Interviewer: The target comes from a Salmonella enterica autotransporter-associated beta strand repeat-containing protein: STLELNTGGDFDNAISGSGQVVKSGDKTLTLSGSNTYTGGTTISGGTLVASNVEALGTGDVTDDAVLELNTGG

The starting binder is an antibody Fv: VH: EVQLLESGGGLVQPGGSLRLSCAASGFTFSDDAMNWVRQAPGKGLEWVSSIYTYGGSTYYADSLKGRFTISRDNSKNTLYLQMNSLRAEDTAVYYCARQLSPSRLIWGQGTLVTVSS VL: QSVLTQPPSASGTPGQRVTISCTGTSSDFDLRLGVSWYQQLPGTAPKLLIYGNSKRASGVPNRFSGSKSGTSASLAISGLRSEDFADYYCGTLGLYSSAIVFGGGTRLEIK

Folding the sequences together gives this model.
Amino acid sequence: STLELNTGGDFDNAISGSGQVVKSGDKTLTLSGSNTYTGGTTISGGTLVASNVEALGTGDVTDDAVLELNTGG
Amino acid sequence: EVQLLESGGGLVQPGGSLRLSCAASGFTFSDDAMNWVRQAPGKGLEWVSSIYTYGGSTYYADSLKGRFTISRDNSKNTLYLQMNSLRAEDTAVYYCARQLSPSRLIWGQGTLVTVSS
Amino acid sequence: QSVLTQPPSASGTPGQRVTISCTGTSSDFDLRLGVSWYQQLPGTAPKLLIYGNSKRASGVPNRFSGSKSGTSASLAISGLRSEDFADYYCGTLGLYSSAIVFGGGTRLEIK
Repeated sequence: STLELNTGGDFDNAISGSGQVVKSGDKTLTLSGSNTYTGGTTISGGTLVASNVEALGTGDVTDDAVLELNTGG
Repeated sequence: EVQLLESGGGLVQPGGSLRLSCAASGFTFSDDAMNWVRQAPGKGLEWVSSIYTYGGSTYYADSLKGRFTISRDNSKNTLYLQMNSLRAEDTAVYYCARQLSPSRLIWGQGTLVTVSS
Repeated sequence: QSVLTQPPSASGTPGQRVTISCTGTSSDFDLRLGVSWYQQLPGTAPKLLIYGNSKRASGVPNRFSGSKSGTSASLAISGLRSEDFADYYCGTLGLYSSAIVFGGGTRLEIK
């Protein structure tokens, strides 16, 4: 399955399971949870900010847009 | 067509300062992260610094902290690199690069900085 | 720089196929964020060939291909031509450091 996030702001809920996460839309979204999903991350628009190293789960990242790694905070 | 035009390179003495500029056109400059990458003569590519879009977060190679400052002026579609306390090992061609996604870089033509007595 | 390891040289003859490897050497550079490949012809700026491990940049002929398995990526060039004489660099983003890094480069000779 696919979780699509197309709004801005912070998303801090934990994301788990075998599905994928898709960041879409033109806004900046921050993922701040410690996530365990295995289906990978696709970034198709705007900016995704990962605020910790586990925010992108464990799968590969498919990226057509800006990714900022702000993992020191 | 996308264009990145670096300028401001030249000969400078050790300890001196230099400001590089990169004029951008052909894309929405404010939407993209921008980078400086350098290449010393006969050597490989070395990332220098990144500046991101909204908020303007900046990142630097560890070896350069405190001496170089990246900035951008979105109203002029221009990226800058202020280089202070220059050393001979900073001699390189400096490239401006548009970052469309992680490590997906589109490069300018470069400007040569020579640091020599 | 041992962060991304490439052979320093490779060679082939016209019409042959050559591969150039790029191996991440730590958890920060395990290539999970994707690998890109750049061609630098003598005296010129680098040019993007491959991004996202296997996607060709606009205008790049299909005889250039990329792949990744685990922490190792590969650029393959088939149908070698004399104009393929260049330095080739892989690049990626470090997961923990936020640094962009490049391999040391591979000089491809056409004999």

Where do they meet?

Designer: Mainly along the target's strands and loops from V53 to L69, where acidic D60, D63, D64 and E68 mix with hydrophobic V61, V66, L67 and L69. Numbering is sequential along each chain, not by an antibody scheme. Every structure here, and every gain, loss or tie, is computed rather than measured.

Interviewer: Each step modifies the best design so far, the parent sequence. What does VH Y52→W do?

Designer: It underperforms in silico. This CDR-H2 tyrosine rests against target V66 and E68. The tryptophan variant cannot be placed reliably, perhaps because the larger ring fits poorly in these surroundings.

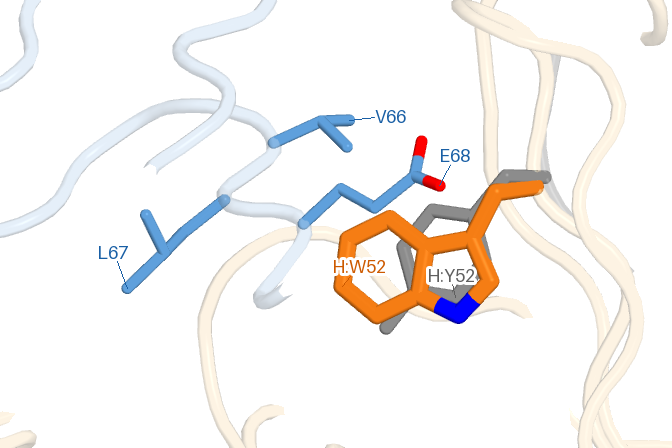
VH Y52→W overlaid on the parent's pose, with the old side chain gray, the new one orange and target V66, L67 and E68 blue. Here and below, any dashes link polar atoms that lie close in one sampled model; only those that persist from model to model count as bonds in the text.

Interviewer: And VH S101→D, in CDR-H3?

Designer: The modelled interface deteriorates. Serine hydrogen-bonds to the backbone of target D63 and touches A65. Aspartate yields no dependable pose, plausibly because D63 and D64 repel its charge.

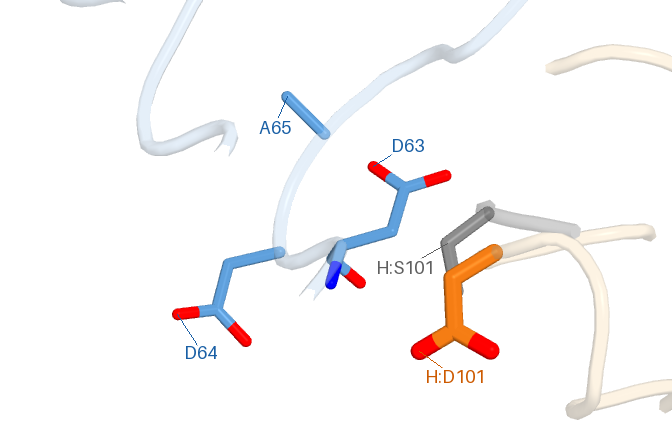
VH S101→D beside target D63, D64 and A65.

Interviewer: What about VL L33→K, in CDR-L1?

Designer: That replacement underperforms in silico. Leucine lies against target V61, while lysine leaves the docking uncertain. A charge is probably costly to bury on this hydrophobic patch.

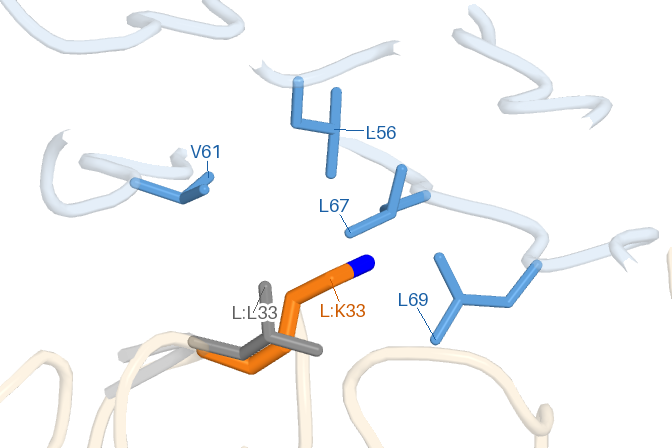
VL L33→K overlaid on the parent's pose, near target V61, L67 and L69.

Interviewer: Suppose VL L33→K comes with VH Y54→R and Y59→W?

Designer: The combination also underperforms in silico, with no settled pose. VH Y54 only grazes target T28, but VH Y59 hydrogen-bonds to target E68, and tryptophan lacks its hydroxyl. The lysine alone could account for the decline.

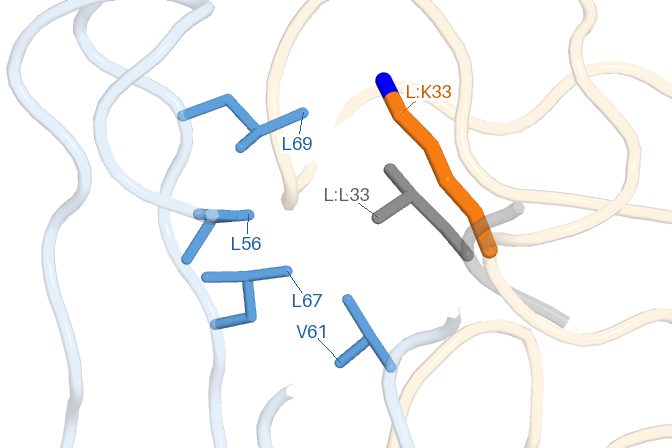
VL L33→K from this combination, overlaid on the parent's pose near target L56, V61 and L67.

Interviewer: How does VH S101→Q fare with VL G94→A and L95→A?

Designer: The modelled interface deteriorates, and no reliable arrangement emerges. The serine bonding to target D63 is gone, while both VL positions, in CDR-L3, originally just brush target L69. No single replacement can be blamed.

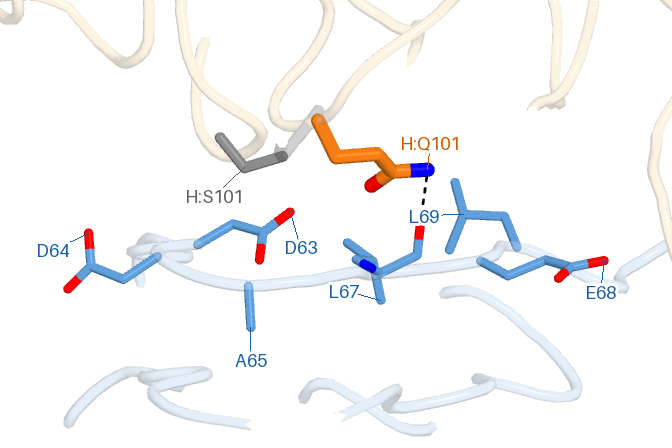
VH S101→Q near target D63, D64 and A65.

Interviewer: And VH L100→W with VL L93→K and L95→N?

Designer: This step underperforms in silico. VH L100 and VL L95 make only glancing contact, but VL L93 sits against target L69. Putting a charge there may be harmful, though the variant's placement is too uncertain to tell.

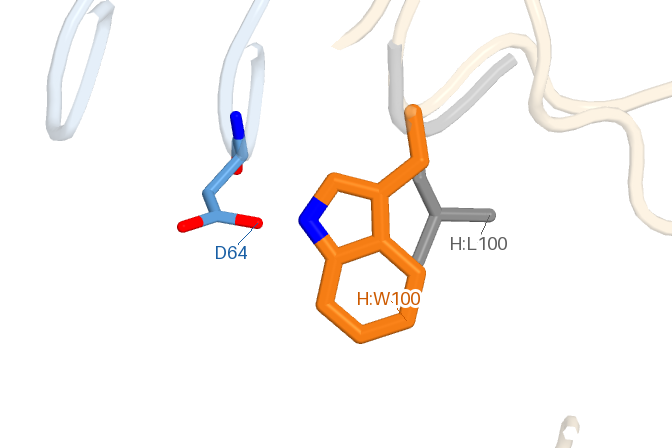
VH L100→W overlaid on the parent's pose, beside target D64.

Interviewer: What happens with VH S57→H and S101→H?

Designer: The modelled interface holds level, so the parent sequence stays. Position 57 trades a hydrogen bond to target E68 for one to N70, and H101 bonds to target D63 itself instead of its backbone. VL S98 loses its bond to the target's L69 backbone.

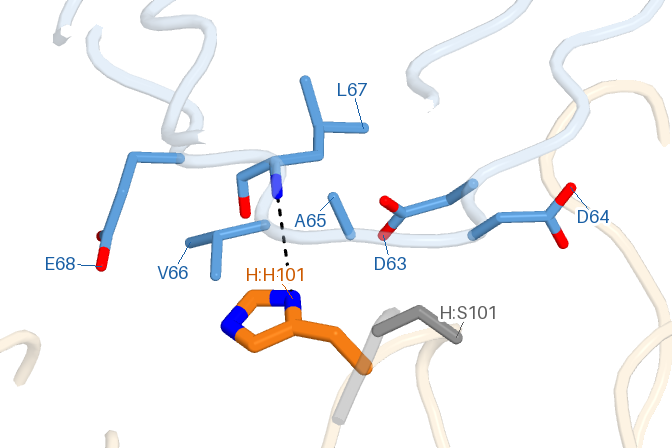
VH S101→H alongside target D63 through E68.

Interviewer: And VH S57→H alone?

Designer: It ties in silico and is not kept. Histidine preserves serine's hydrogen bond to target E68 and leans against that residue, without evident benefit. Either polar side chain seems acceptable.

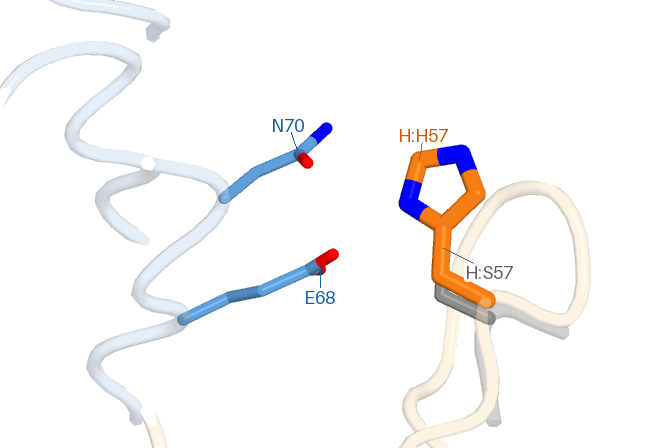
VH S57→H near target E68 and N70.

Interviewer: What of VL L95→Y with S98→P?

Designer: The pair underperforms in silico and has no trustworthy pose. VL S98 hydrogen-bonds to the target's L69 backbone, which proline cannot do. Proline may also distort the loop, and the tyrosine's share is unknown.

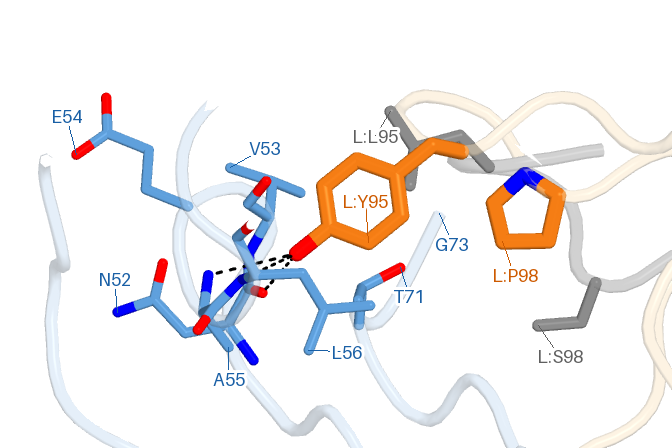
VL L95→Y and S98→P near target V53, L56 and T71.

Interviewer: Take VH Y52→I with VL R32→S and L33→Y.

Designer: The modelled interface deteriorates, leaving the complex poorly defined. All the original residues touch the target, notably VL R32, which hydrogen-bonds to the backbone of target L56, G57 and G59. Serine is probably too short to substitute, although this step doesn't isolate it.

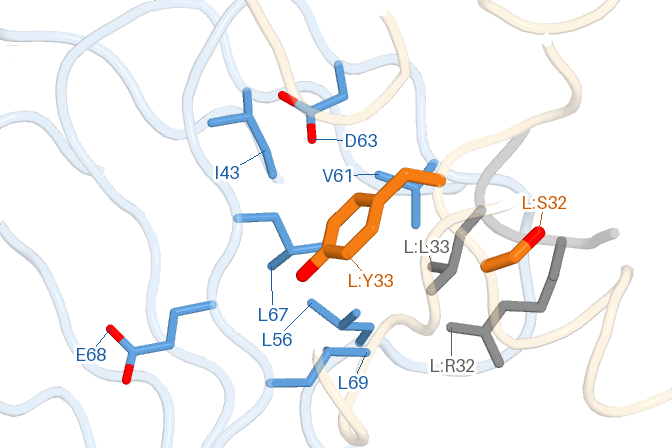
VL R32→S and L33→Y overlaid on the parent's pose, near target L56, V61 and L67.

Interviewer: And VH Y59→S and S101→R with VL S98→G?

Designer: Together they underperform in silico, without a convincing pose. The side chains bonding to target E68 and to the D63 and L69 backbones all change at once. Arginine might suit the acidic surroundings, but any benefit is hidden.

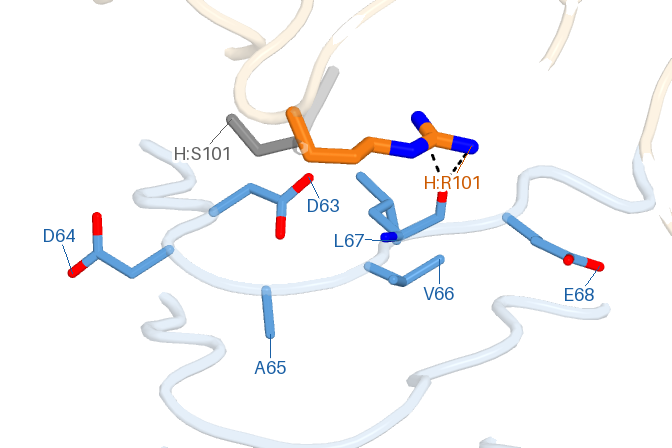
VH S101→R alongside target D63 through E68.

Interviewer: What about VH S101→K with P102→K?

Designer: The modelled interface improves, and this becomes the parent sequence. K101 gives up serine's bond to target D63 and lies along A65 and V66. Where proline touched target D63 and L67, K102 meets D64 and forms a backbone-to-backbone hydrogen bond with A65.

Unlike proline, lysine has a backbone NH to donate, which may matter here. Positive charge may also suit this acidic stretch, though neither lysine shows a salt bridge and neither can take sole credit. Elsewhere, VH T53 takes over bonding to target E68 from VH S57, and VL S98 loses its bond to target L69.

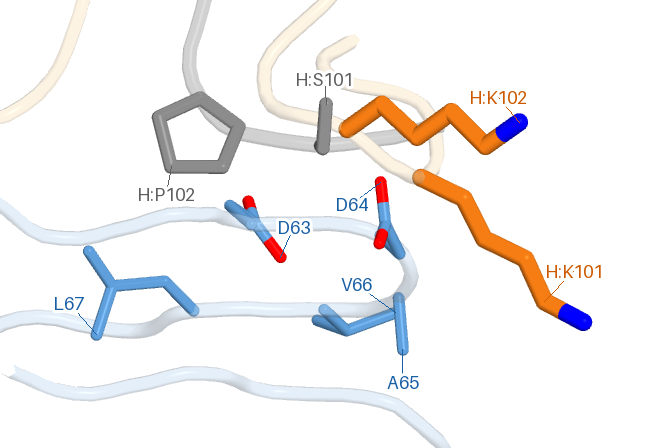
VH S101→K and P102→K beside target D63 through L67.

Interviewer: From there, VH T53→S with VL R32→W?

Designer: The modelled interface deteriorates sharply, and the docking becomes unreliable. Serine could in principle keep threonine's bond to target E68. Tryptophan cannot reproduce arginine's fan of bonds to the target backbone, making it the likelier cause.

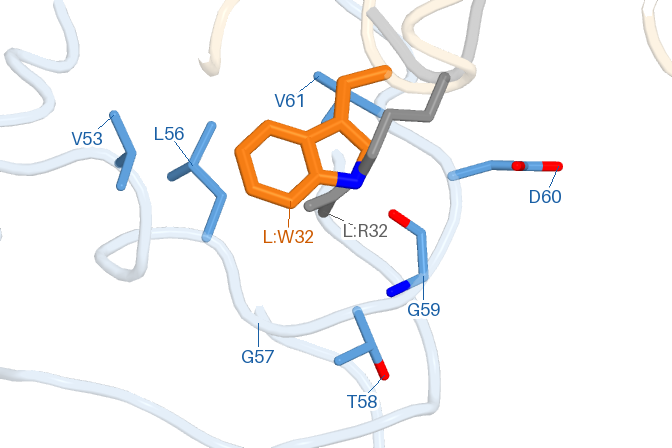
VL R32→W beside target L56 through V61.

Interviewer: What does VH Y52→W do in this parent sequence?

Designer: It outperforms by a wide margin in silico and is carried forward. Tyrosine here touches only target E68, whereas tryptophan also reaches hydrophobic L69. The same replacement was unfavorable in the starting design, so the CDR-H3 lysines apparently alter the fit enough to make a larger ring useful.

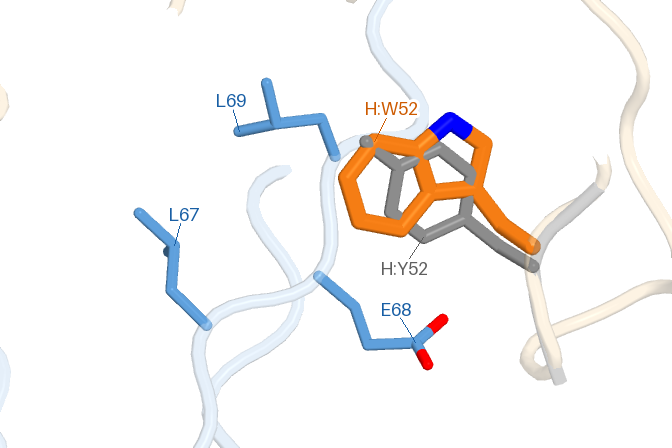
VH Y52→W near target L67, E68 and L69.

Interviewer: And VH W52→D?

Designer: It underperforms heavily in silico, with no credible pose. Aspartate removes the ring covering target E68 and L69, and probably puts like charges together.

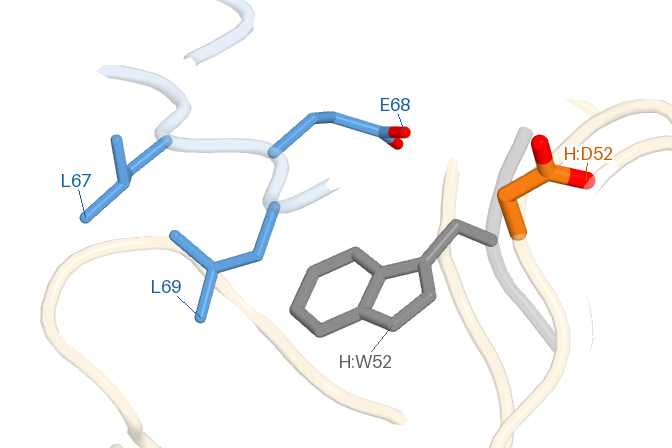
VH W52→D overlaid on the parent's pose, near target L67, E68 and L69.

Interviewer: How about VL L33→Y by itself?

Designer: The modelled interface deteriorates greatly. Leucine nestles among target V61, L67 and L69. Tyrosine gains a hydrogen bond to D63 but loses L69, while VH Y59 exchanges its bonds to target N70 and G72 for one to the L69 backbone. The bulkier ring may shift the whole fit, costing more than the new bonds provide.

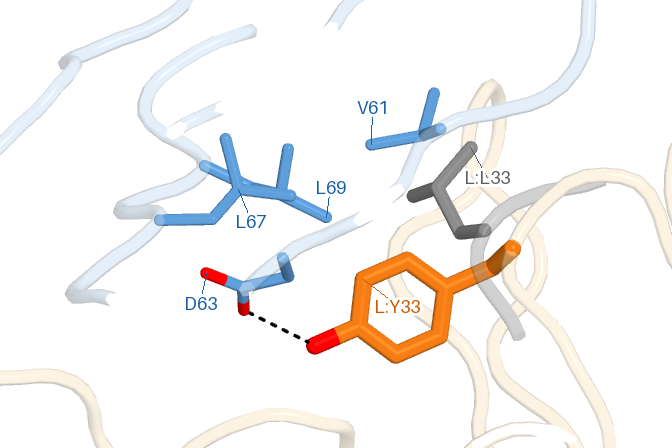
VL L33→Y among target V61, D63, L67 and L69.

Interviewer: What comes of VH Y54→T and Q99→L with VL Y96→L?

Designer: The modelled interface improves, and all three join the parent sequence. VH T54 retains the contact with target V49 and the backbone bond to E68, and adds a side-chain bond to E68. VL L96, like the tyrosine, touches target V53 and bonds through its backbone to T71. VH position 99 goes from skimming target L67 to no persistent contact.

VH W52 also gains a bond to the target's L69 backbone. The added bonds could explain the gain, but the replacements' contributions cannot be separated.

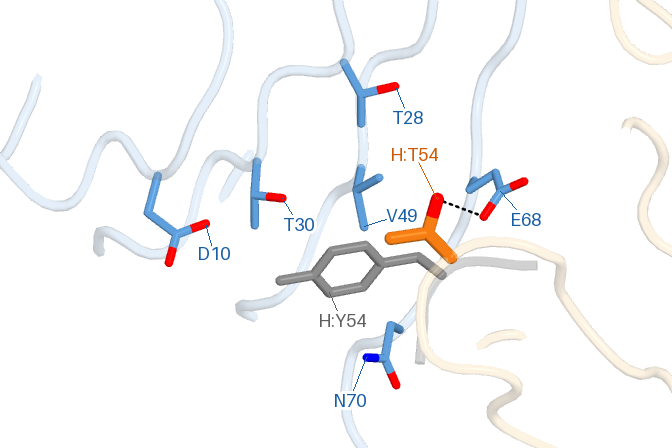
VH Y54→T near target T28, V49, E68 and N70.

Interviewer: And VL S97→V with S98→Y?

Designer: This step underperforms severely in silico and gives no clear pose. S97 hardly meets the target, but S98 now sits against target L69 and hydrogen-bonds to T71. Tyrosine probably cannot fit that close space, though valine may contribute.

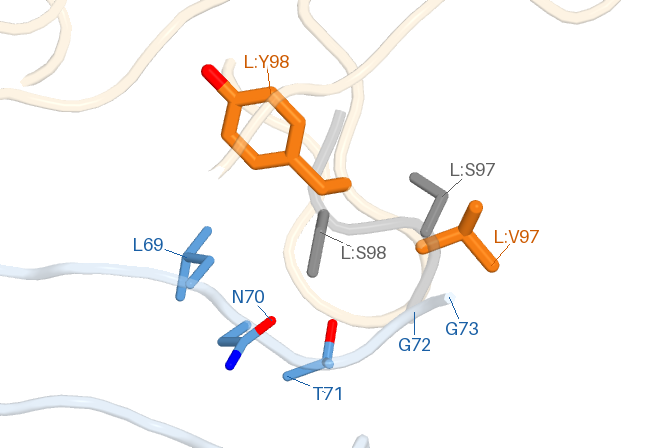
VL S97→V and S98→Y beside target L69 through G73.

Interviewer: Which design is best overall?

Designer: The one carrying VH Y52→W, Y54→T, Q99→L, S101→K and P102→K with VL Y96→L. It far outperforms the start in silico, with a confidently predicted interface: VH: EVQLLESGGGLVQPGGSLRLSCAASGFTFSDDAMNWVRQAPGKGLEWVSSIWTTGGSTYYADSLKGRFTISRDNSKNTLYLQMNSLRAEDTAVYYCARLLKKSRLIWGQGTLVTVSS VL: QSVLTQPPSASGTPGQRVTISCTGTSSDFDLRLGVSWYQQLPGTAPKLLIYGNSKRASGVPNRFSGSKSGTSASLAISGLRSEDFADYYCGTLGLLSSAIVFGGGTRLEIK

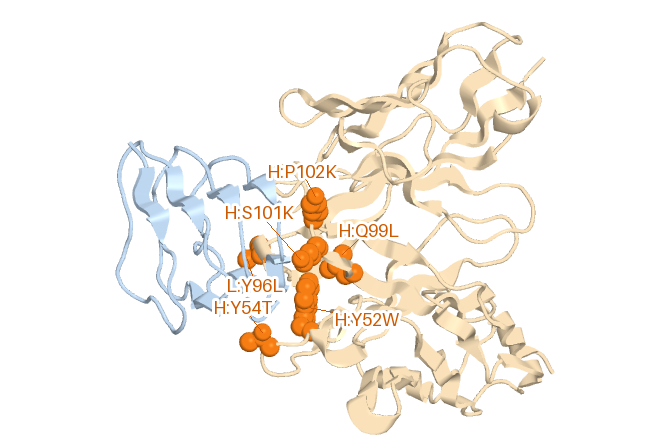
The final complex, with the target pale blue, the binder pale orange and side chains that differ from the start as orange spheres.

Interviewer: So what does this target want from a binder?

Designer: The predictions favor hydrogen bonds to its backbone and acidic side chains, around snug hydrophobic contacts. In VH, that means threonines at 53 and 54 for target E68, and Y59 along the target's N70 to G73 loop. Lysines at VH 101 and 102 suit the stretch around target D64, and with them present, VH 52 prefers tryptophan over target L69.

In VL, they favor R32 for the backbone around target G57, leucines at 33 and 93 for the hydrophobic patch, and a small serine at 98 for target T71. VL K55 and K68 supply salt bridges to target D64 and D60, respectively.

They disfavor aspartate at VH 52 or 101, lysine or tyrosine at VL 33 and, judging only from combined replacements, giving up VL R32 or S98.